A nanobody against a STAS domain-containing protein

A lone methionine stood out at this site, a flexible, greasy side chain on a mostly helical surface rich in charged and polar residues. The target was a STAS domain-containing protein from an Anaerolineae bacterium, possibly just one domain of it, and the binder was a nanobody. All structures and binding effects here were inferred by computation, and none was observed in an experiment.

Target sequence: MAAPLNITVSEEQGQVPITVFHVAGDIDGSSYETLRTEAASAYEAGMRYLLLDLAKVKYMSSAGLRALHNIFDMLNADISAEEQKKVARGILDGSYKSPYLKLLNPTRDVQRTLSTAGFDMFLEIHNKAKAAINSFTQP

Starting nanobody: QVQLVESGGGLVQAEGSLRLSCLVSGDVSSILFMGWYRQAPGKQREFVARIFASGSTRYADSVRGRFTISKDNSKKTLYLQMGSLQPEDTAVYYCRLNAFYVYWGQGTQVTVSS

Here is the predicted structure of the unmutated complex.
């Protein structure tokens, strides 16, 4: 029986309001739904900017990566025409990073998983909470 | 394999009504939300309406009060009831399903004549 994933939610005010998920436990085939549904509930309630604190996540599986991609897709579901132009230009010149979803303090093993799957190519990964919070700006 | 098939589009006069349907075929688990988007000629695709697993709904400001999203789980069908239609609502309407994967339908044309 797999241990449950624990998610503690906090709110930070940077240039925009930021929701922070403090995730503890493995993100795998038995737990990825917990992460997906917590993010969807927050999005339903108005969340637009999400910081995932991964400091207490020792392992992330392919199911976990897919959940992360689901959250990325969800946060891009409503982008404006102006935002779409910025994304398209960033994709064309290779400089795109999500302004809505950012990662904080992944463990060494999780960092490797993210990099092998290419997630660090379009998600910012931060190692200091204040810097991460300050990095969120309106696109 | 999951497919979304939209239907119910067509030509309608201004102030008229249409109901769009989106049939979900195949096994879909872990649905987070479903929605409708539209793309008018020469414009980018835009959000129209969304329904969450909880039953909560959200609408673009341009359609609030005129359109109603709903679902029938027994028929695996998402609906968009469109009322008080205006020429500006002319577009291809797409169904989207956010589940373990994101699925899009191929679209149905809605044309509103004045």
């Amino acid at each position: 029986m797999a241990a449950p994933l624990n998610i503690t939610v906090s709110e930070e005010q940077g240039q925009v309001p930021i929701t922070v998920f403090h995730v503890a436990g493995d993100i795998d085939g038995s737990s990825y739904e917990t992460l997906r549904t917590e993010a969807a509930s927050a999005y339903e309630a108005g969340m637009r900017y999400l910081l995932l604190d991964l400091a207490k996540v020792k392992y992330m599986s392919s199911a976990g990566l897919r959940a992360l991609h689901n959250i990325f897709d969800m946060l891009n579901a409503d982008i404006s025409a102006e935002e779409q132009k910025k994304v398209a230009r960033g994709i064309l010149d290779g400089s795109y990073k999500s302004p809505y979803l950012k990662l904080l303090n992944p463990t060494r093993d999780v960092q490797r998983t993210l990099s092998t799957a290419g997630f660090d190519m379009f998600l910012e990964i931060h190692n200091k909470a204040k810097a991460a919070i300050n990095s969120f700006t309106q696109p | 394999q999951v497919q979304l098939v939209e239907s119910g589009g067509g030509l309608v006069q201004a102030e008229g009504s249409l109901r769009l349907s989106c049939l979900v075929s195949g096994d879909v688990s872990s649905i987070l939300f479903m929605g409708w988007y539209r793309q008018a000629p020469g414009k980018q695709r835009e959000f129209v309406a969304r329904i969450f697993a909880s039953g909560s709904t959200r609408y673009a400001d341009s359609v609030r009060g005129r359109f109603t999203i709903s679902k029938d789980n027994s028929k695996k069908t998402l609906y968009l009831q469109m009322g008080s239609l205006q020429p500006e609502d002319t577009a291809v309407y797409y169904c989207r399903l956010n589940a373990f994967y994101v699925y899009w339908g191929q679209g149905t044309q809605v044309t509103v004549s004045s």

Numbering runs sequentially along each chain and follows no antibody scheme. Every substitution was in the nanobody, and each candidate was built from and compared with the reference, meaning the best design up to that point.

Candidate 1. S30I ranked lower than the starting design. In CDR1, Ser30 had hydrogen bonded to target Glu33 and, through its backbone, to target Arg36. Isoleucine has no hydroxyl to offer a carboxylate, which may explain the result, but the complex could not be modelled reliably.

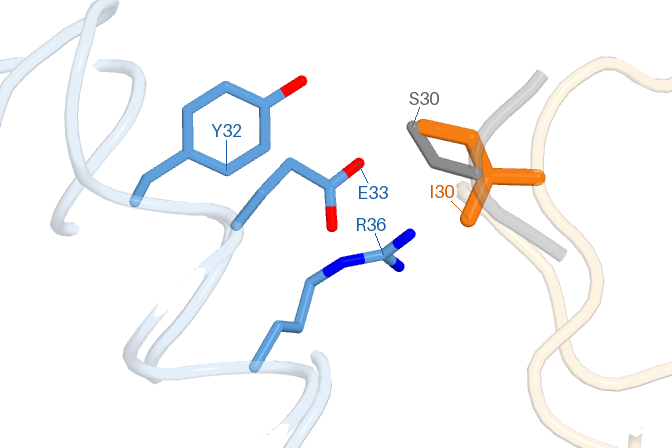
S30I near target Tyr32, Glu33 and Arg36, with the old side chain gray, the new one orange and target residues blue. In every panel, a dashed line is a polar contact in that particular model; the description keeps to bonds found in a majority of the models.

Candidate 2. R96L with V102G was predicted to be harmless, ranking about level, and the reference stayed. These CDR3 positions gave up a hydrogen bond to the backbone of target Asp73 and packing against that residue; Leu96 only grazed target Ala77, and Gly102 hardly reached Asp73. The binder's Phe100 also lost its backbone bond to target Asn70. New contacts, from binder Tyr37 to target Asp78 and from Phe100 to target Arg36, may have compensated.

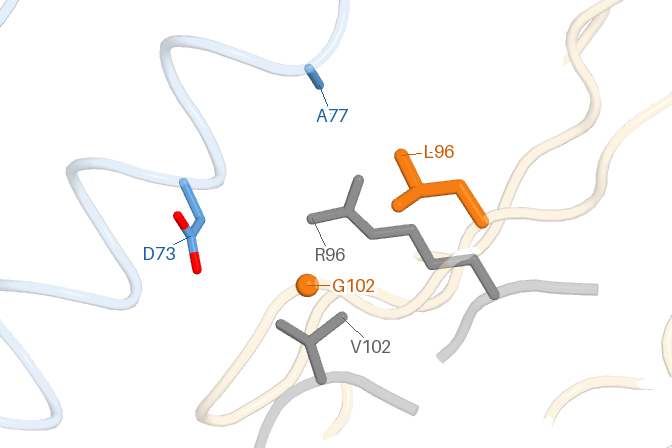
R96L and V102G beside target Asp73 and Ala77.

Candidate 3. The pair F33S and Y101L was predicted to be harmful. Phe33 in CDR1 had rested on target Tyr43 and Met74, and Tyr101 in CDR3 on target Arg66. Removing both rings plausibly cost packing surface, though no dependable pose emerged and neither substitution could be singled out.

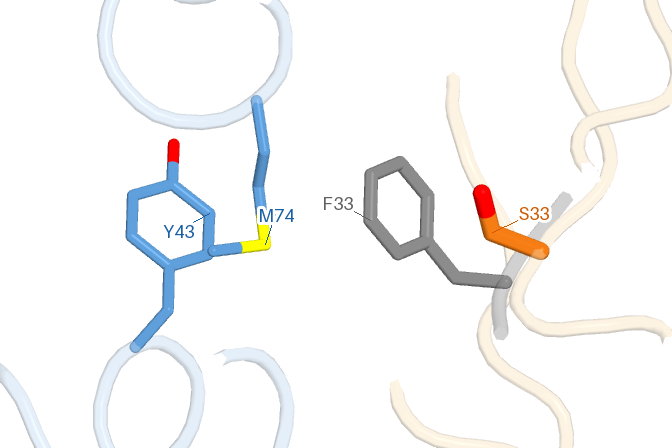
F33S with target Tyr43 and Met74.

Candidate 4. Combining I31V and V102D gave a lower rank. Ile31 in CDR1 had no lasting contact with the target, while Val102 had leaned on target Asp73. An aspartate there could be repelled by the like charge, but the binding geometry was uncertain and I31V may have contributed.

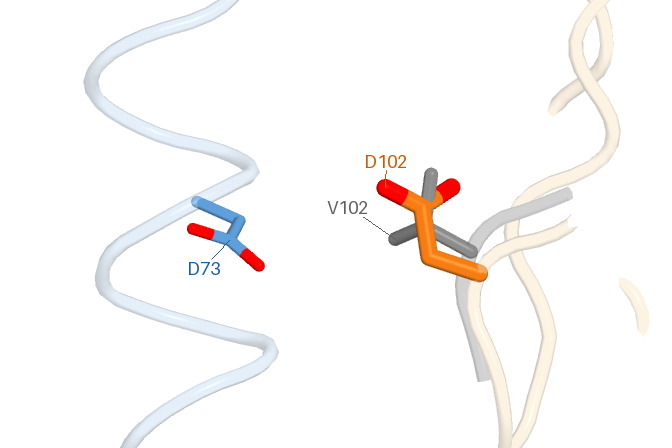
V102D next to target Asp73.

Candidate 5. F100Y ranked higher and became the reference. Like the phenylalanine, this CDR3 tyrosine packed against target Tyr32 and Arg66 and bonded through its backbone to target Asn70. A hydroxyl-tipped ring may suit such polar surroundings, but the unchanged contacts did not explain the gain.

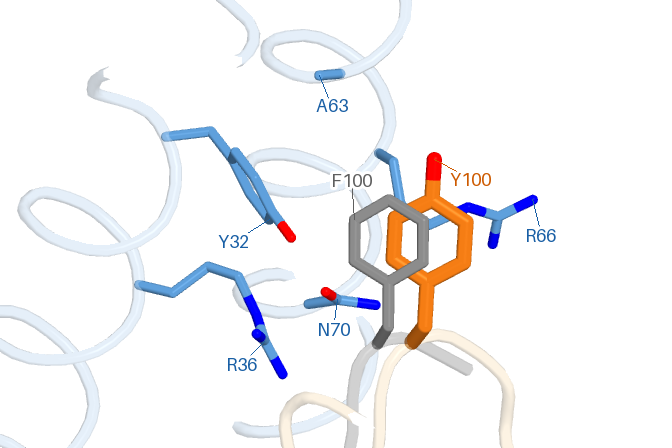
F100Y among target Tyr32, Arg36, Ala63, Arg66 and Asn70.

Candidate 6. V102L was predicted to be harmful. The longer leucine lay against target Asp73 as valine had, and the binder's Leu32 picked up packing on target Ala40. Nothing in those contacts accounted for the drop.

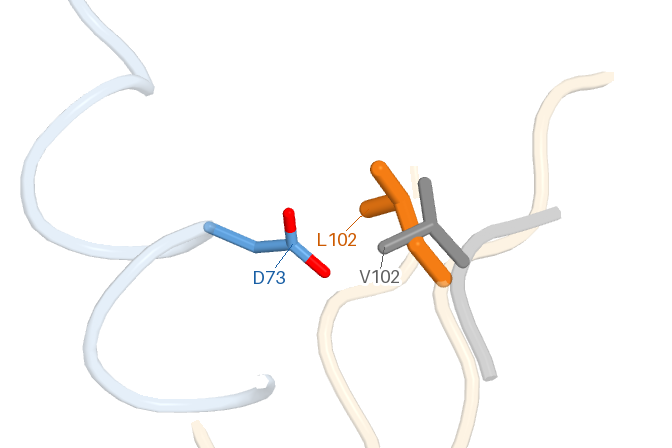
V102L alongside target Asp73.

Candidate 7. With S56Y and Y100K, the design ranked far lower. Ser56 in CDR2 had hydrogen bonded to target Glu44, and Tyr100 had covered target Tyr32 and Arg66. A bulky ring might crowd the first spot, and lysine would bring positive charge toward the arginine at the second. Without a trustworthy pose, both remained guesses.

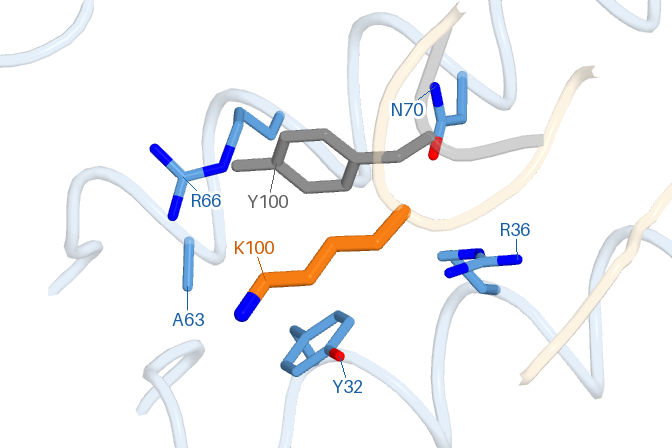
Y100K with target Tyr32, Arg36, Ala63, Arg66 and Asn70.

Candidate 8. R58T plus Y101R was predicted to be helpful, and both were carried forward. Thr58 in CDR2 made no steady contact where arginine had bonded to the backbone of target Glu44. Arg101 replaced ring packing on target Arg66 with a nearby like charge. Elsewhere, binder Tyr37 gained a hydrogen bond to target Asp78, and binder Arg50 lost one to target Tyr43. These mostly unpromising changes left the improvement unexplained.

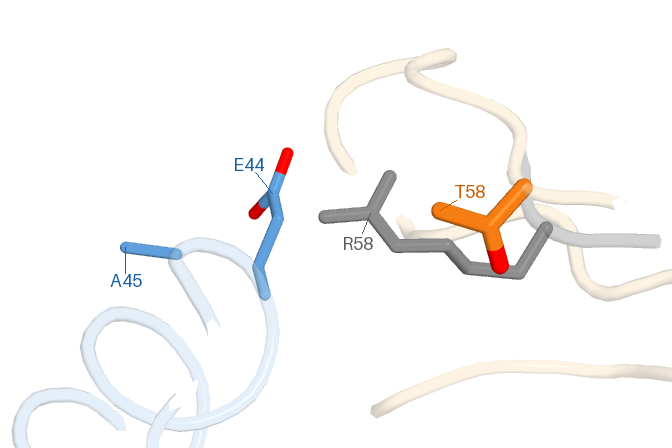
R58T near target Glu44 and Ala45.

Candidate 9. R50P ranked far below the reference, with no reliable pose. Arg50 in CDR2 had packed on target Tyr43 and formed a salt bridge with target Asp78, despite lying near target Arg48. Proline offers neither that reach nor that charge, and it may also have distorted the nanobody's strand.

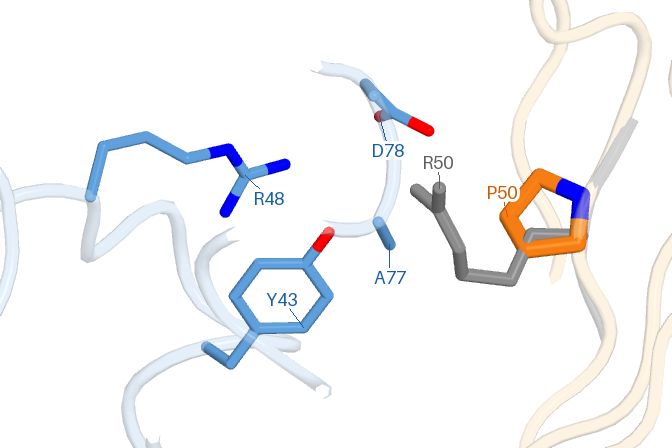
R50P laid onto the earlier design's pose, with target Tyr43, Arg48, Ala77 and Asp78.

Candidate 10. Together, S30Y and Y100D ranked lower. Tyr30 kept the backbone bond to target Arg36, packed on Arg36 and Tyr32, and hydrogen bonded to the latter. Asp100 retained the backbone bond to target Asn70 but no longer packed on target Arg66, and it formed no salt bridge despite the opposite charge. The missing ring may have outweighed the new CDR1 contacts, though the pair could not show this.

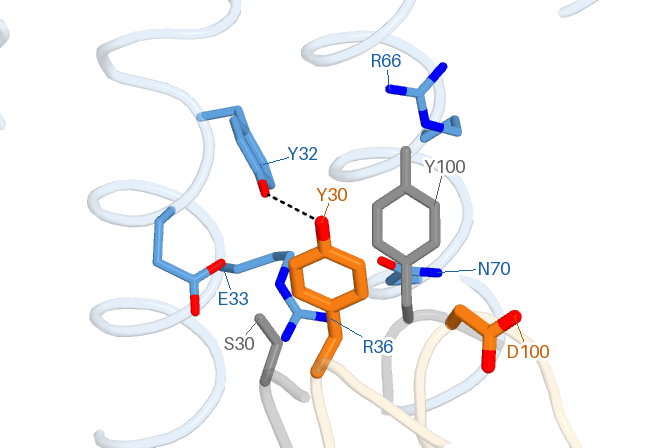
S30Y and Y100D with target Tyr32, Glu33, Arg36, Arg66 and Asn70.

Candidate 11. On its own, Y100T was predicted to be harmful. Threonine preserved the backbone bond to target Asn70 but lost the packing on target Arg66. A small hydroxyl-bearing side chain was apparently no substitute for a ring lying along the arginine.

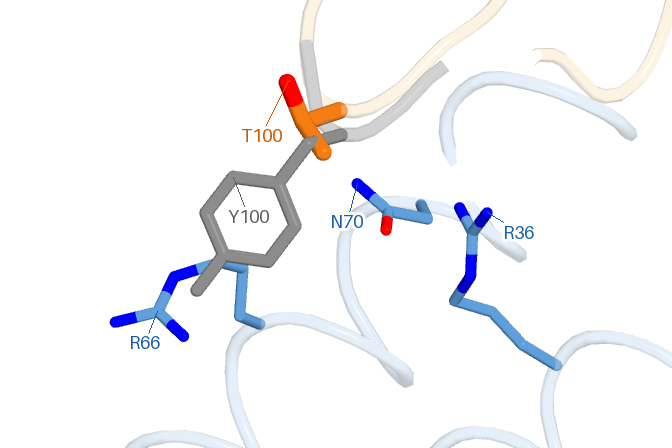
Y100T near target Arg36, Arg66 and Asn70.

Candidate 12. F33Y ranked far lower. Phe33 had been packed against target Tyr43 and Met74, and the tyrosine version could not be placed on the target with confidence. The added hydroxyl may have lacked room or a partner in this particular reference.

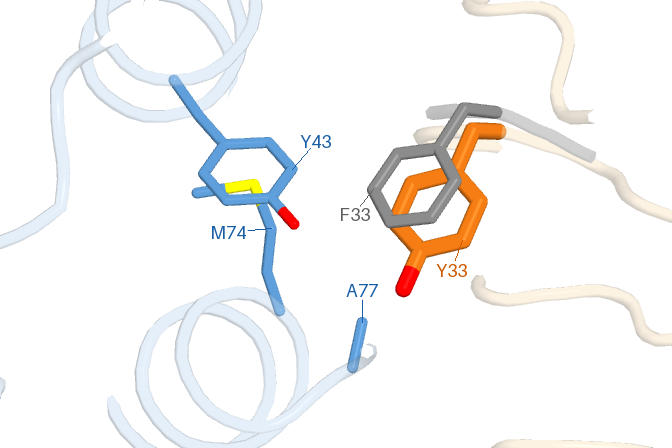
F33Y beside target Tyr43, Met74 and Ala77.

Candidate 13. R101Y with V102L ranked higher and took over as the reference. Tyr101 restored packing on target Arg66 in place of the like charge, and Leu102 sat on target Asp73. The binder's Ser30 gained a hydrogen bond to target Tyr32, its Arg50 one to the backbone of target Met74, and its Leu32 packing on target Ala40. Binder Phe33 left target Tyr43, and binder Tyr37 lost its bond to target Asp78. Relief of charge repulsion was a plausible contributor. This design also differed from the lower-ranked candidate 6 only by R58T, so Thr58 appeared helpful in this setting.

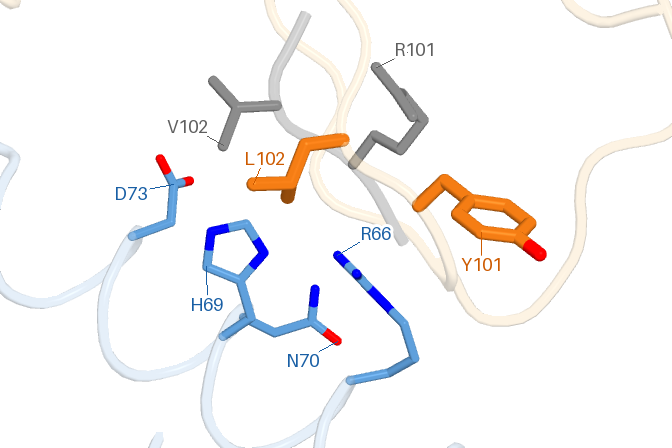
R101Y and V102L with target Arg66, His69, Asn70 and Asp73.

Candidate 14. S30D and Y100F were predicted to be very harmful together, and the pose was unresolved. Ser30 had hydrogen bonded to target Tyr32 and Glu33, while Tyr100 had packed on target Tyr32, Ala63 and Arg66. Aspartate beside Glu33 could be repelled, and the return to phenylalanine undid an earlier gain, so both may have mattered.

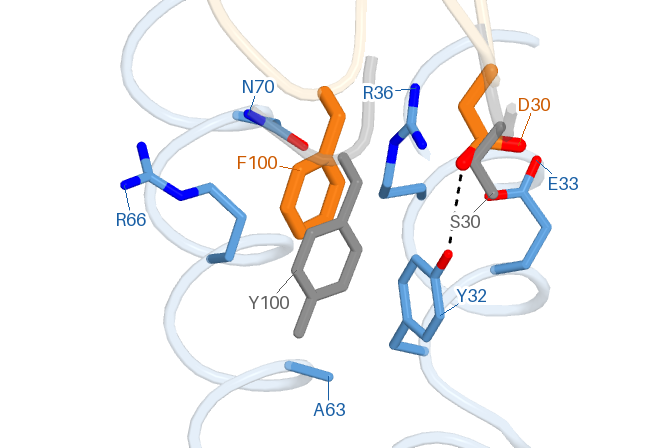
S30D and Y100F among target Tyr32, Glu33, Arg36, Ala63, Arg66 and Asn70.

Candidate 15. F33Y, made on the current reference, ranked higher and was kept. Tyr33 held the packing on target Met74 and added hydrogen bonds to the side chain of target Asp73 and the backbones of Asp73 and Met74. Candidate 12 had differed only at binder positions 101 and 102, so those residues probably shifted the fit enough for the hydroxyl to find partners.

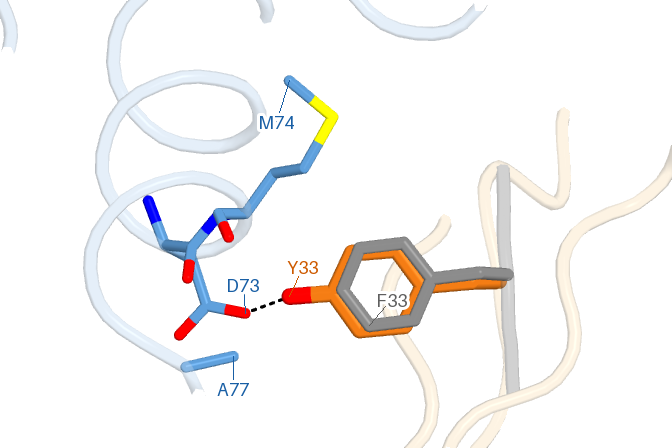
F33Y with target Asp73, Met74 and Ala77.

Candidate 16. A much lower rank followed A99S with Y100W. In CDR3, Ala99 had made backbone bonds to target Arg36 and Asn70, and Ser99 kept only the second. Trp100 packed on the same target residues as tyrosine: Tyr32, Ala63 and Arg66. The larger ring or the serine may have nudged the loop, but their effects were not separated.

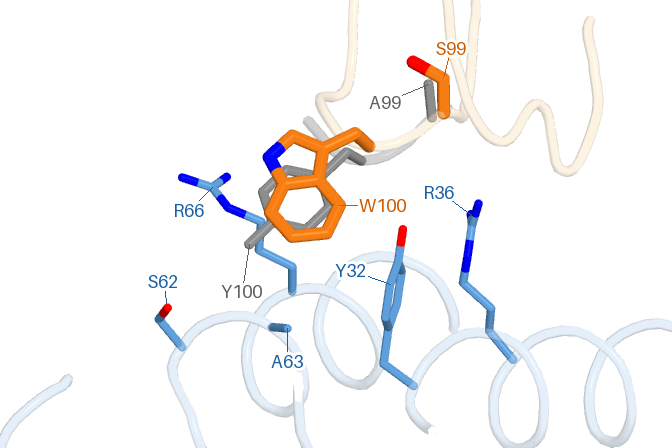
A99S and Y100W near target Tyr32, Arg36, Ser62, Ala63 and Arg66.

Candidate 17. F52L was predicted to be strongly harmful. Phe52 in CDR2 had spanned target Ala40, Tyr43, Glu44 and Met74, whereas leucine reached only Glu44. Binder Leu32 gained packing on target Asn70 and Met74, and binder Tyr37 bonded to the backbone of target Ala77, but these apparently could not replace the broad, flat ring.

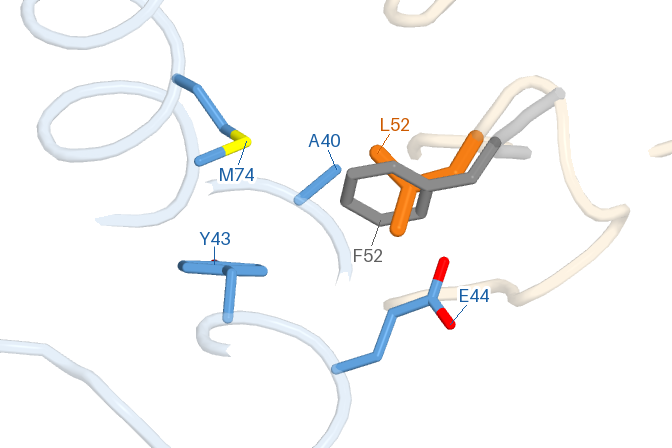
F52L against target Ala40, Tyr43, Glu44 and Met74.

The best design overall was candidate 15, carrying F33Y, R58T, F100Y and V102L. It ranked far higher than the start, and its interface was predicted with confidence.

Final nanobody: QVQLVESGGGLVQAEGSLRLSCLVSGDVSSILYMGWYRQAPGKQREFVARIFASGSTTYADSVRGRFTISKDNSKKTLYLQMGSLQPEDTAVYYCRLNAYYLYWGQGTQVTVSS

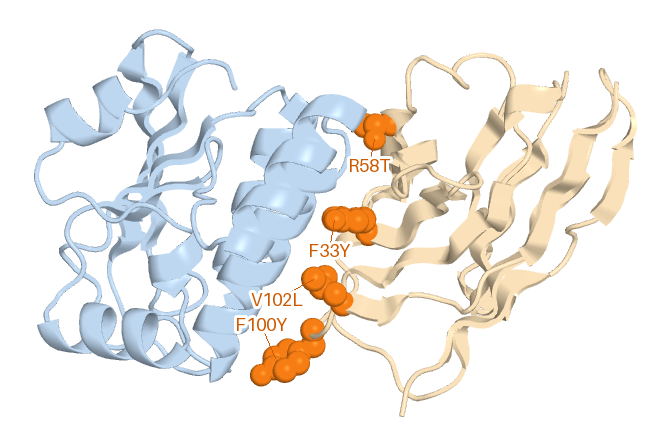
The whole final complex, with the target pale blue, the binder pale orange and side chains that differ from the start as orange spheres.

For this target, the predictions favored aromatic rings on two patches. Around target Met74, they preferred phenylalanine at binder position 52, and tyrosine at 33 once Tyr101 and Leu102 were in place. Along target Arg66, they preferred tyrosine at 100, and the best design had another at 101.

Polar contacts framed those rings. The predictions favored keeping the binder's Ser30 by target Tyr32 and Glu33, and its Arg50 by target Tyr43. In the final model, binder Ser54 bonded to target Glu44, and binder Asn98 and Ala99 to target Asn70, though these were never varied alone. Binder Arg96 formed a salt bridge with target Asp73, but had been replaceable in an earlier pair. Thr58 was favored without a clear contact to explain it, and the value of Leu102 depended on the background.

The clearest things to avoid, by these predictions, were shrinking the rings at 52 or 100, proline at 50 and isoleucine at 30. Aspartate at 30 or 102, facing the target's acidic residues, was also suspect, although it was only tried alongside other substitutions.